# Designing a minibinder for DNA gyrase subunit A

The binder covers a mostly helical surface of DNA gyrase subunit A from Kineosporia, where a hydrophobic patch lies among polar and charged side chains. Its 65 residues meet that surface with three strands and a helix. All structures and outcomes here are predictions, untested by experiment.

Target sequence: MNETDIAEARQRLHILRGFEVAMSRRDEVFETVEAAADADEARTKLSERFDLSEHQAQAVLSLQISQWSTGMREWRTAEIARCEELLKGADPA

Starting binder: MRITIRLSYRAVKPPSGKEVYILTVIIKADDKKYYFVSFTDNAEDVIDQMEQLLKFGLEYVKKEQ

Computed backbone of the complex, before any changes:
Amino acid sequence: MNETDIAEARQRLHILRGFEVAMSRRDEVFETVEAAADADEARTKLSERFDLSEHQAQAVLSLQISQWSTGMREWRTAEIARCEELLKGADPA
Amino acid sequence: MRITIRLSYRAVKPPSGKEVYILTVIIKADDKKYYFVSFTDNAEDVIDQMEQLLKFGLEYVKKEQ
Repeated sequence: MNETDIAEARQRLHILRGFEVAMSRRDEVFETVEAAADADEARTKLSERFDLSEHQAQAVLSLQISQWSTGMREWRTAEIARCEELLKGADPA
Repeated sequence: MRITIRLSYRAVKPPSGKEVYILTVIIKADDKKYYFVSFTDNAEDVIDQMEQLLKFGLEYVKKEQ
């Protein structure tokens, strides 16, 4: 597994972790976005309120409504496990 | 400054049946690489979502400079 594959998997996992946080608190996410004047303010508020990186907050804002479905949630859970498995040998102790 | 951009996507099919598209943008600015990822289960959205991901990534890299 090369350096690019490892970095990509780490970023995938990071983004998926952000989705876990946001979807566990979905009412707060929509409240935060509704209170924001624009996307830049929404991203900043999401990052601050949910302790998300700028990348994670942007990814949450980019979610399509359909991606909140049960099928997409199941896929994300499985993808997290795949990323964690893939990264076991790459992370120095 | 020299910037190179790599855009890629791939489809995976989970046991639940519907294909999911994993979108990746890699931006290299000088010696530093940045990785941006997005997901969609709608093939018709891939180009739009790739564009939005690239725009976000370029703005992010610009701020980091």

Each design mutates the parent sequence, the best one so far, and only improvements carry forward. Target residues are always marked as such; all others are the binder's.

## S to R at position 16

S16, in a loop, grazes target E74. Does arginine compromise predicted binding relative to the parent sequence? No, it roughly matches it. R16 forms a salt bridge with target E74, perhaps too exposed to water to add much.

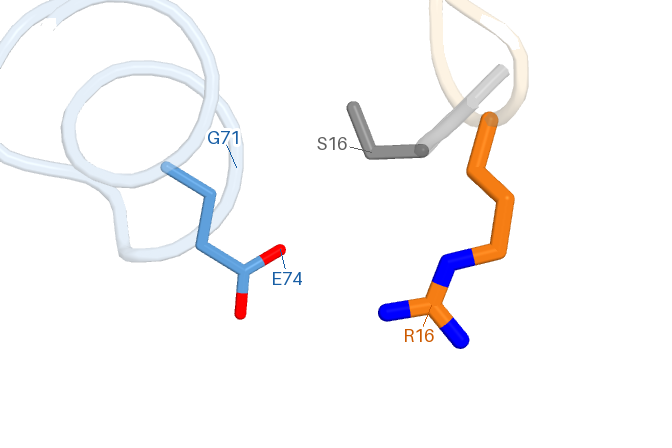
S to R at position 16 near target G71 and E74, with the old side chain gray, the new one orange and target residues blue. These views use one predicted model apiece and draw its polar contacts as dashes; the text follows the consensus of the predictions, so the two can differ.

## S to T at position 38, D to L at 45, F to Y at 56

S38, on strand 3, has no lasting contact. On the helix, D45 hydrogen-bonds to target Q64, and F56 rests against target H55 and Q58. Is this design a gain or a loss for binding? A predicted gain, so all three mutations stay.

T38 remains unengaged, L45 lies against target Q64, and Y56 adds contact with target E54 and a hydrogen bond to target H55. That bond may help, though this design cannot apportion credit.

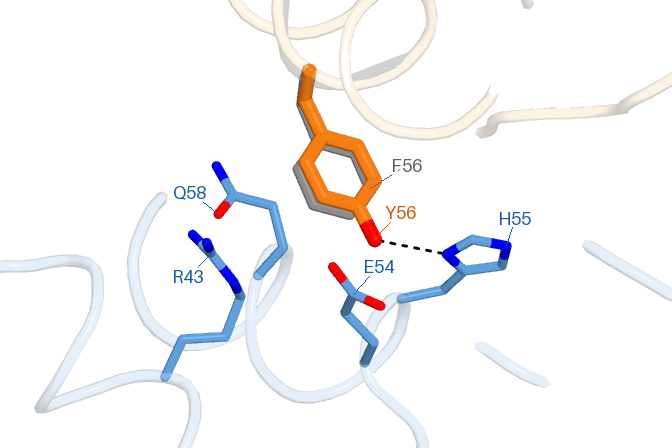
F to Y at position 56, with target R43, E54, H55 and Q58.

## F to T at position 36, V to S at 37

On strand 3, F36 touches target H55, and V37 sits against target Q11 and R12. How do these mutations rate for binding? Very harmful, the prediction suggests. The binder can no longer be placed reliably, possibly because smaller, polar side chains remove essential packing.

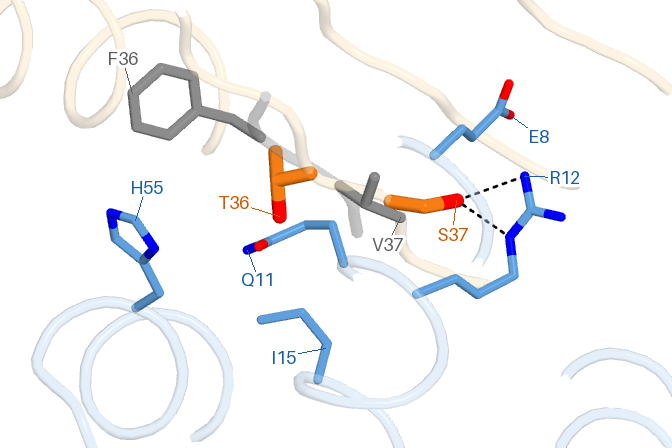
F to T at position 36 and V to S at 37, with target Q11, R12 and H55.

## K to R at position 63

K63, on the helix, forms a salt bridge with target E54 near the like-charged target R43. Is the arginine design stronger or weaker than the parent sequence? Stronger, as modelled, and it is kept. Both interactions persist, so the contacts do not explain the gain.

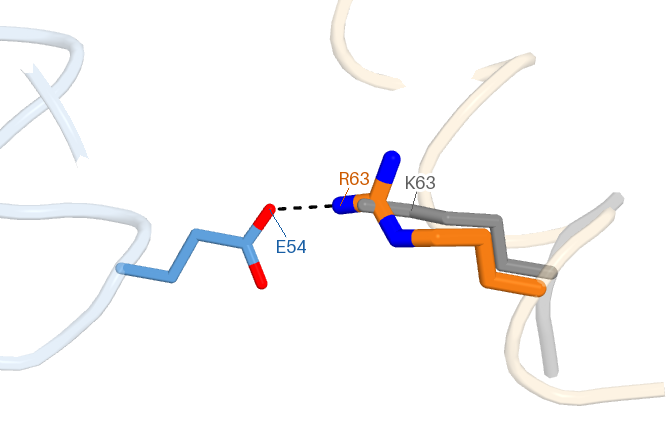
K to R at position 63, with target E54.

## K to E at position 13, F to V at 39

K13, on strand 1, has no regular partner. F39, on strand 3, nestles among target R12, I15, L16, F19 and W75, with a backbone hydrogen bond to target Q67. Is this design a tighter or looser binder? Tighter, by prediction, and both mutations carry forward.

E13 stays unengaged, and V39 retains only target W75. Lost contacts hardly explain a gain; relief of crowding or the altered charge might.

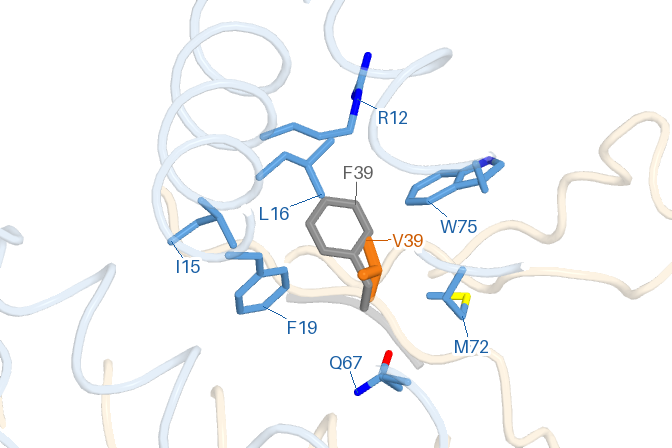
F to V at position 39, with target R12, I15, L16, F19 and W75.

## F to W at position 36, Y to A at 56

F36 and Y56 both touch target H55, and Y56 also reaches target E54 and Q58. Do these mutations compromise predicted binding? Yes, severely. No dependable bound arrangement emerges. Tryptophan may crowd the site, alanine may leave a gap, or both.

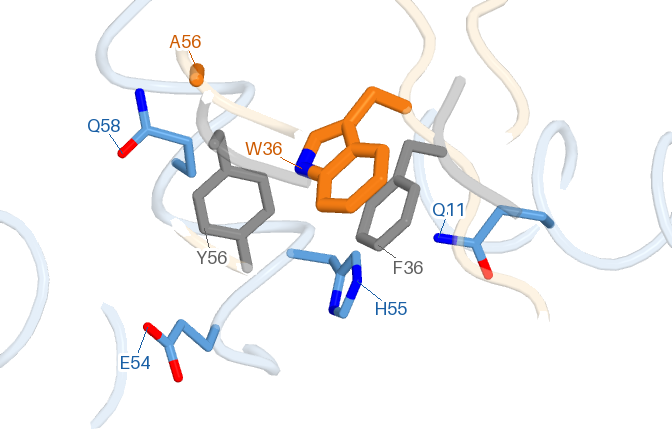
F to W at position 36 and Y to A at 56, with target E54, H55 and Q58.

## S to R at position 16, revisited

S16 now lacks a steady target contact. Is arginine a gain or a loss here? Seemingly neither; the prediction is a wash. The salt bridge to target E74 appears again, perhaps offset by the cost of restraining a flexible side chain.

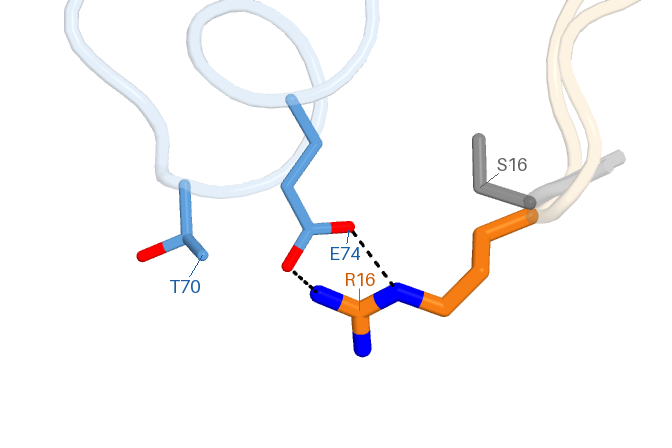
S to R at position 16, with target T70 and E74.

## Q to T at position 49

Q49, on the helix, hydrogen-bonds to target Q64. How does threonine rate for predicted binding? Neutral, most likely. T49 preserves the bond. V39 regains its backbone bond to target Q67 while Q52 loses a hydrogen bond to target S62, plausibly an even trade.

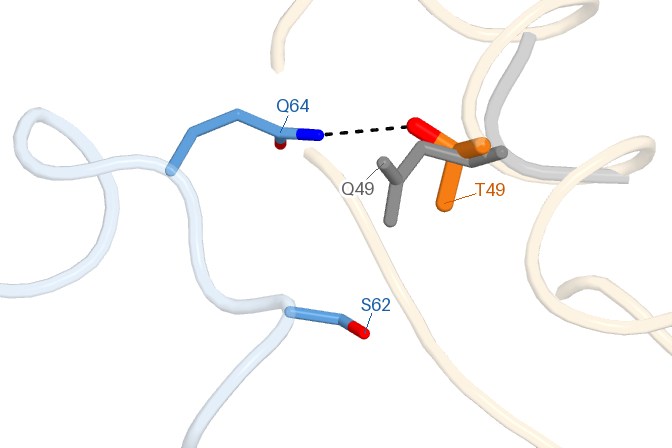
Q to T at position 49, with target S62 and Q64.

## P to Y at position 14, Y to I at 60

P14, on strand 1, leans on target W75, and Y60, on the helix, on target E54 and H55. Is this design stronger or weaker? Much weaker, as computed.

Y14 touches target W75 and hydrogen-bonds to the backbone of target G71. I60 keeps only target H55, and Y56 also loses target E54. Thinner packing around that glutamate may be responsible, although neither mutation is tested alone.

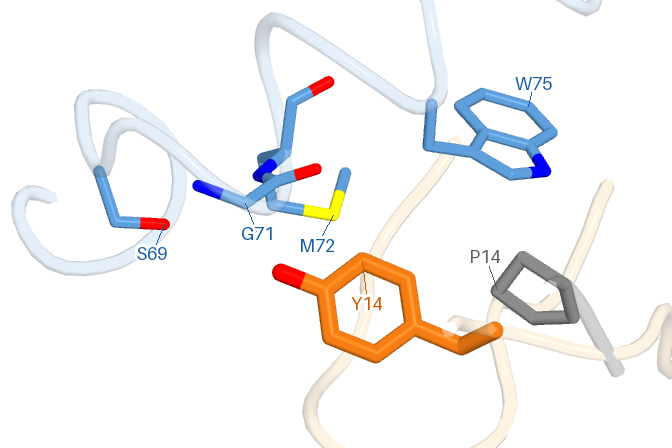
P to Y at position 14, with target G71 and W75.

## P to G at position 14

The ring of P14 lies against target W75. Does glycine make a tighter or looser binder than the parent sequence? Tighter, as modelled, and it stays. G14 only brushes target W75, but E13 gains a backbone hydrogen bond to that residue, and P15 settles against target G71 and M72. Glycine's flexibility probably lets this segment reposition.

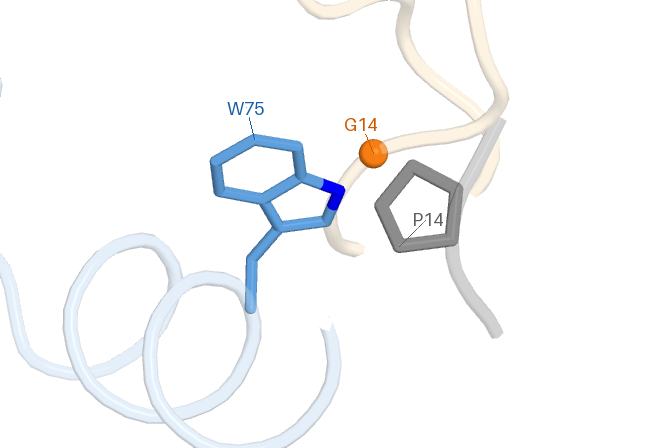
P to G at position 14, with target W75.

## R to Q at position 10, Y to R at 60

R10, on strand 1, forms a salt bridge with target E8 near target R12, while Y60 covers target E54 and H55. Do these mutations compromise predicted binding? Yes, greatly.

Q10 trades its bridge for a hydrogen bond to target R12. R60 pairs with target E54, but Y56 loses its packing there and a hydrogen bond to target H55. The new charge pair apparently cannot repay these losses.

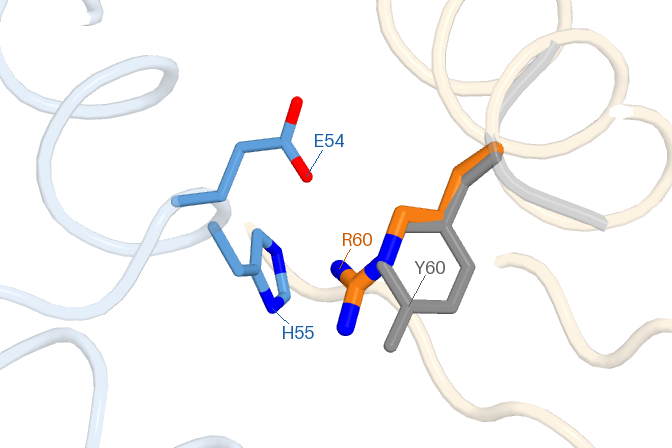
Y to R at position 60, with target E54 and H55.

## V to A at position 20

V20, on strand 2, touches target M72 and W75. Is alanine a gain or a loss for predicted binding? Seemingly neither. A20 still reaches both, and shifting contacts from positions 12 to 16 may compensate for its smaller size.

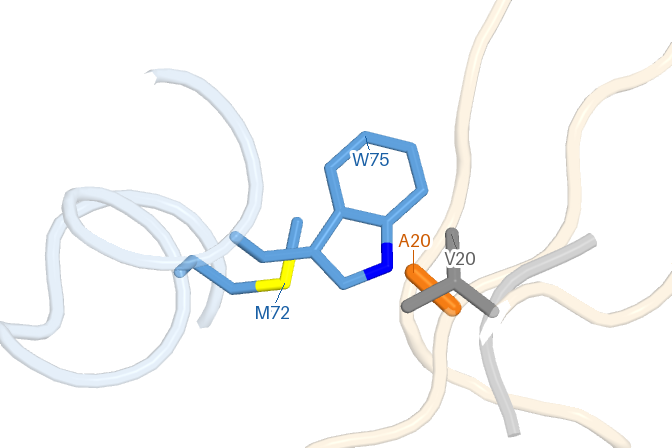
V to A at position 20, with target M72 and W75.

## Y to F at position 56

Y56 lies against target E54, H55 and Q58, hydrogen-bonding to the histidine's side chain and backbone. How does returning to phenylalanine rate? Most likely harmful to predicted binding. The ring keeps its partners, but those bonds vanish, as do the links from Q49 to target Q64 and Y60 to target E54. This single mutation suggests that the hydroxyl helps seat the helix.

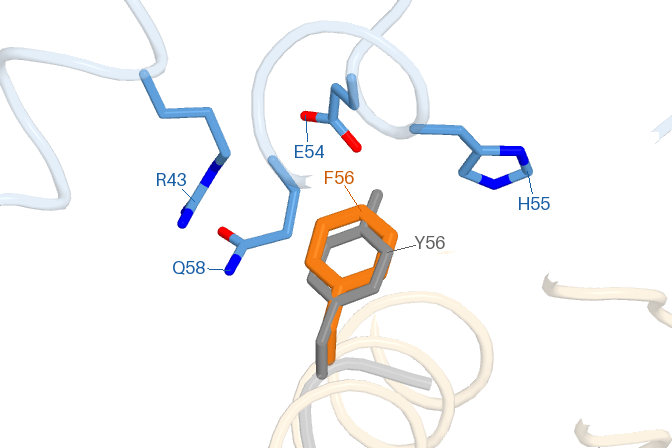
Y to F at position 56, with target E54, H55 and Q58.

## K to V at position 18, D to N at 41

K18, on strand 2, has no lasting contact, while D41, in a loop, hydrogen-bonds to target S66 and touches target M72. Is this design stronger or weaker? Stronger, by prediction, and it becomes the parent sequence.

V18 skims target G71, M72 and W75. N41 adds a bond to the backbone of target S66, and N42 gains bonds to target Q64 and S66. Unlike aspartate, asparagine's side chain can donate hydrogen bonds, which may help, though either mutation could contribute.

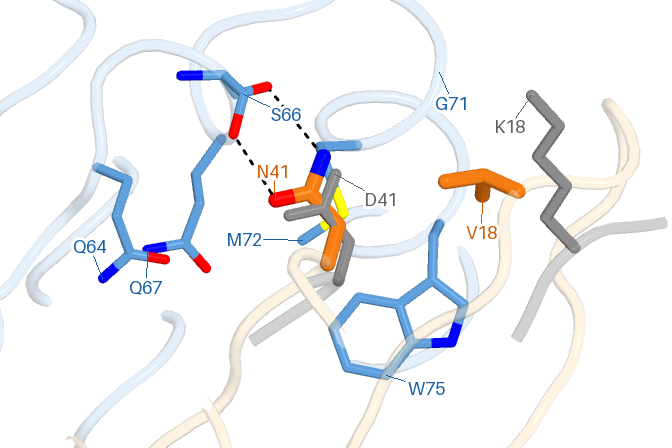
K to V at position 18 and D to N at 41, with target Q64, S66, M72 and W75.

## L to K at position 45

L45 rests against target Q64. Does lysine make a tighter or looser binder? Neither; predicted affinity is about level. K45 keeps the contact, presumably because its long hydrocarbon stem can stand in for leucine.

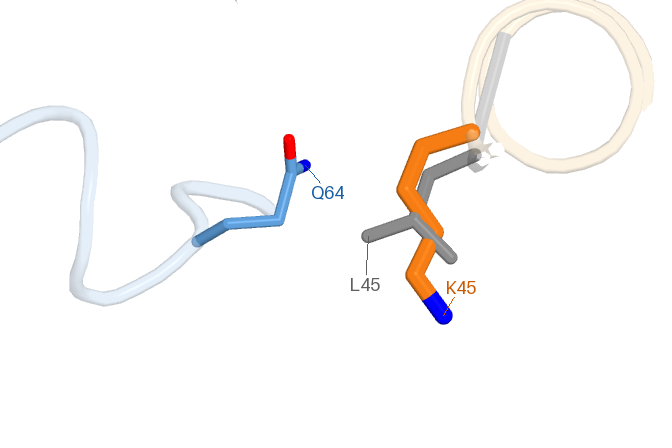
L to K at position 45, with target Q64.

## Y to F at position 35

Y35, on strand 3, touches target T4 and A7. Does phenylalanine compromise predicted binding? No, it about matches the parent sequence. F35 keeps both contacts and adds target E8 and Q11, so this hydroxyl seems dispensable.

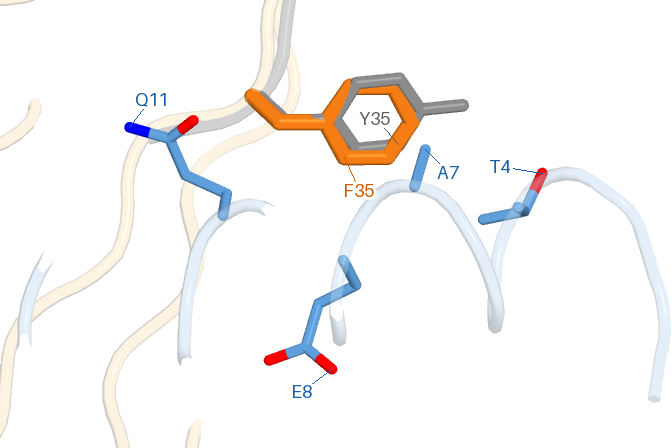
Y to F at position 35, with target T4, A7, E8 and Q11.

## T to K at position 24, V to D at 37, Q to L at 49

T24, on strand 2, hydrogen-bonds to target E8, as Q49 does to target Q64. V37 contacts target Q11 and R12. Is this combination a gain or a loss? Seemingly a large loss, with no convincing complex predicted. Burying a charge at position 37 is one possible cause, but the other mutations also remove hydrogen-bonding partners.

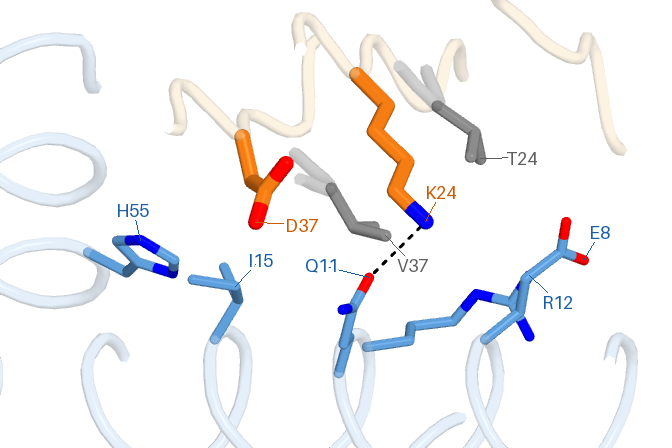
T to K at position 24 and V to D at 37, with target E8, Q11 and R12.

## S to R at position 16, Y to F at 35

S16 now hydrogen-bonds to target E74, and Y35 touches target T4 and A7. How does this pair rate for predicted binding? Neutral, most likely. R16 forms its salt bridge and F35 again reaches target E8 and Q11, but these contacts appear to add as little together as separately.

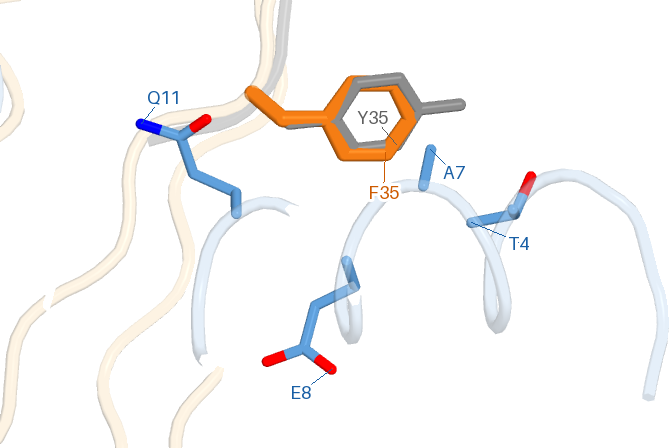
Y to F at position 35, beside target T4, A7, E8 and Q11.

## S to R at position 16, V to A at 20

S16 bonds to target E74, and V20 meets target M72 and W75. Is this design stronger or weaker than the parent sequence? Weaker, as computed.

R16 finds no steady partner and A20 loses target M72, although E19 and V39 gain contacts. Each mutation is neutral alone in earlier parent sequences, so their combination or the changed surroundings may unsettle this region.

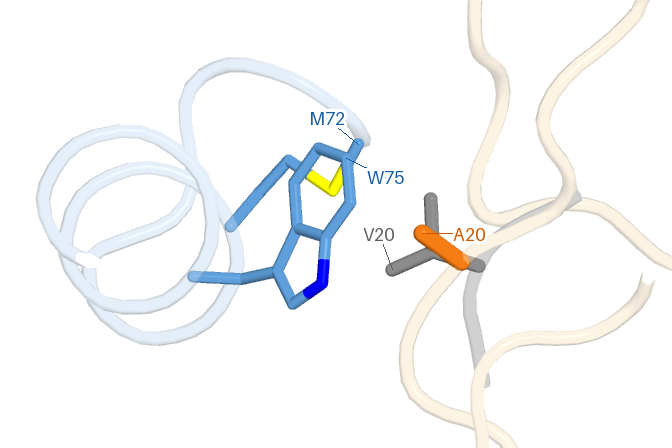
V to A at position 20, beside target M72 and W75.

## What this target wants from a binder

The best design is the one that adds V18 and N41 to the inherited E13, G14, T38, V39, L45, Y56 and R63. Its interface is confidently modelled, and its predicted binding is far better than the starting binder's.

Final binder: MRITIRLSYRAVEGPSGVEVYILTVIIKADDKKYYFVTVTNNAELVIDQMEQLLKYGLEYVKREQ

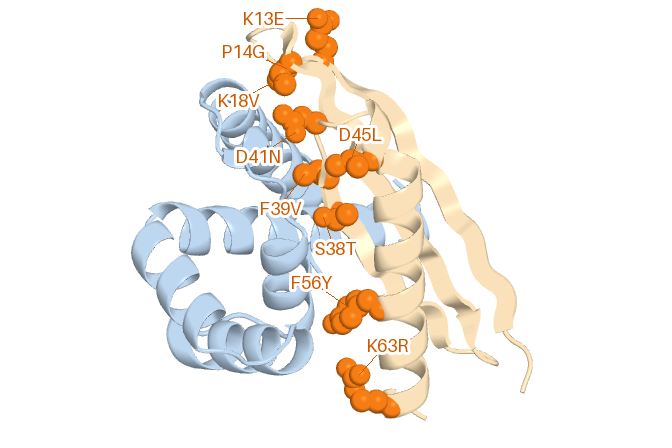
The final complex, with the target pale blue, the binder pale orange and side chains that differ from the start as orange spheres.

Around target E54, H55 and Q58, the predictions favor tyrosine at position 56 and arginine at 63, each supported by a single mutation. They also favor keeping aromatic F36 and Y60 there, and nonpolar V37 against target Q11 and R12. Every design replacing one of those three fares far worse, though always with other mutations present.

Near target M72 and W75, the predictions favor flexible glycine at position 14 and modest hydrophobic side chains such as V20, I22 and V39. Target Q64 and S66 appear to suit neutral hydrogen-bonding groups at positions 40 to 42 and 49. Positions 35, 45 and 49 tolerate substitutes that preserve their contacts.

The predictions argue against polar or charged residues at position 37, losing the hydroxyl at 56, and combining R16 with A20. They also give no reward for a salt bridge to target E74: an added contact does not necessarily improve a design.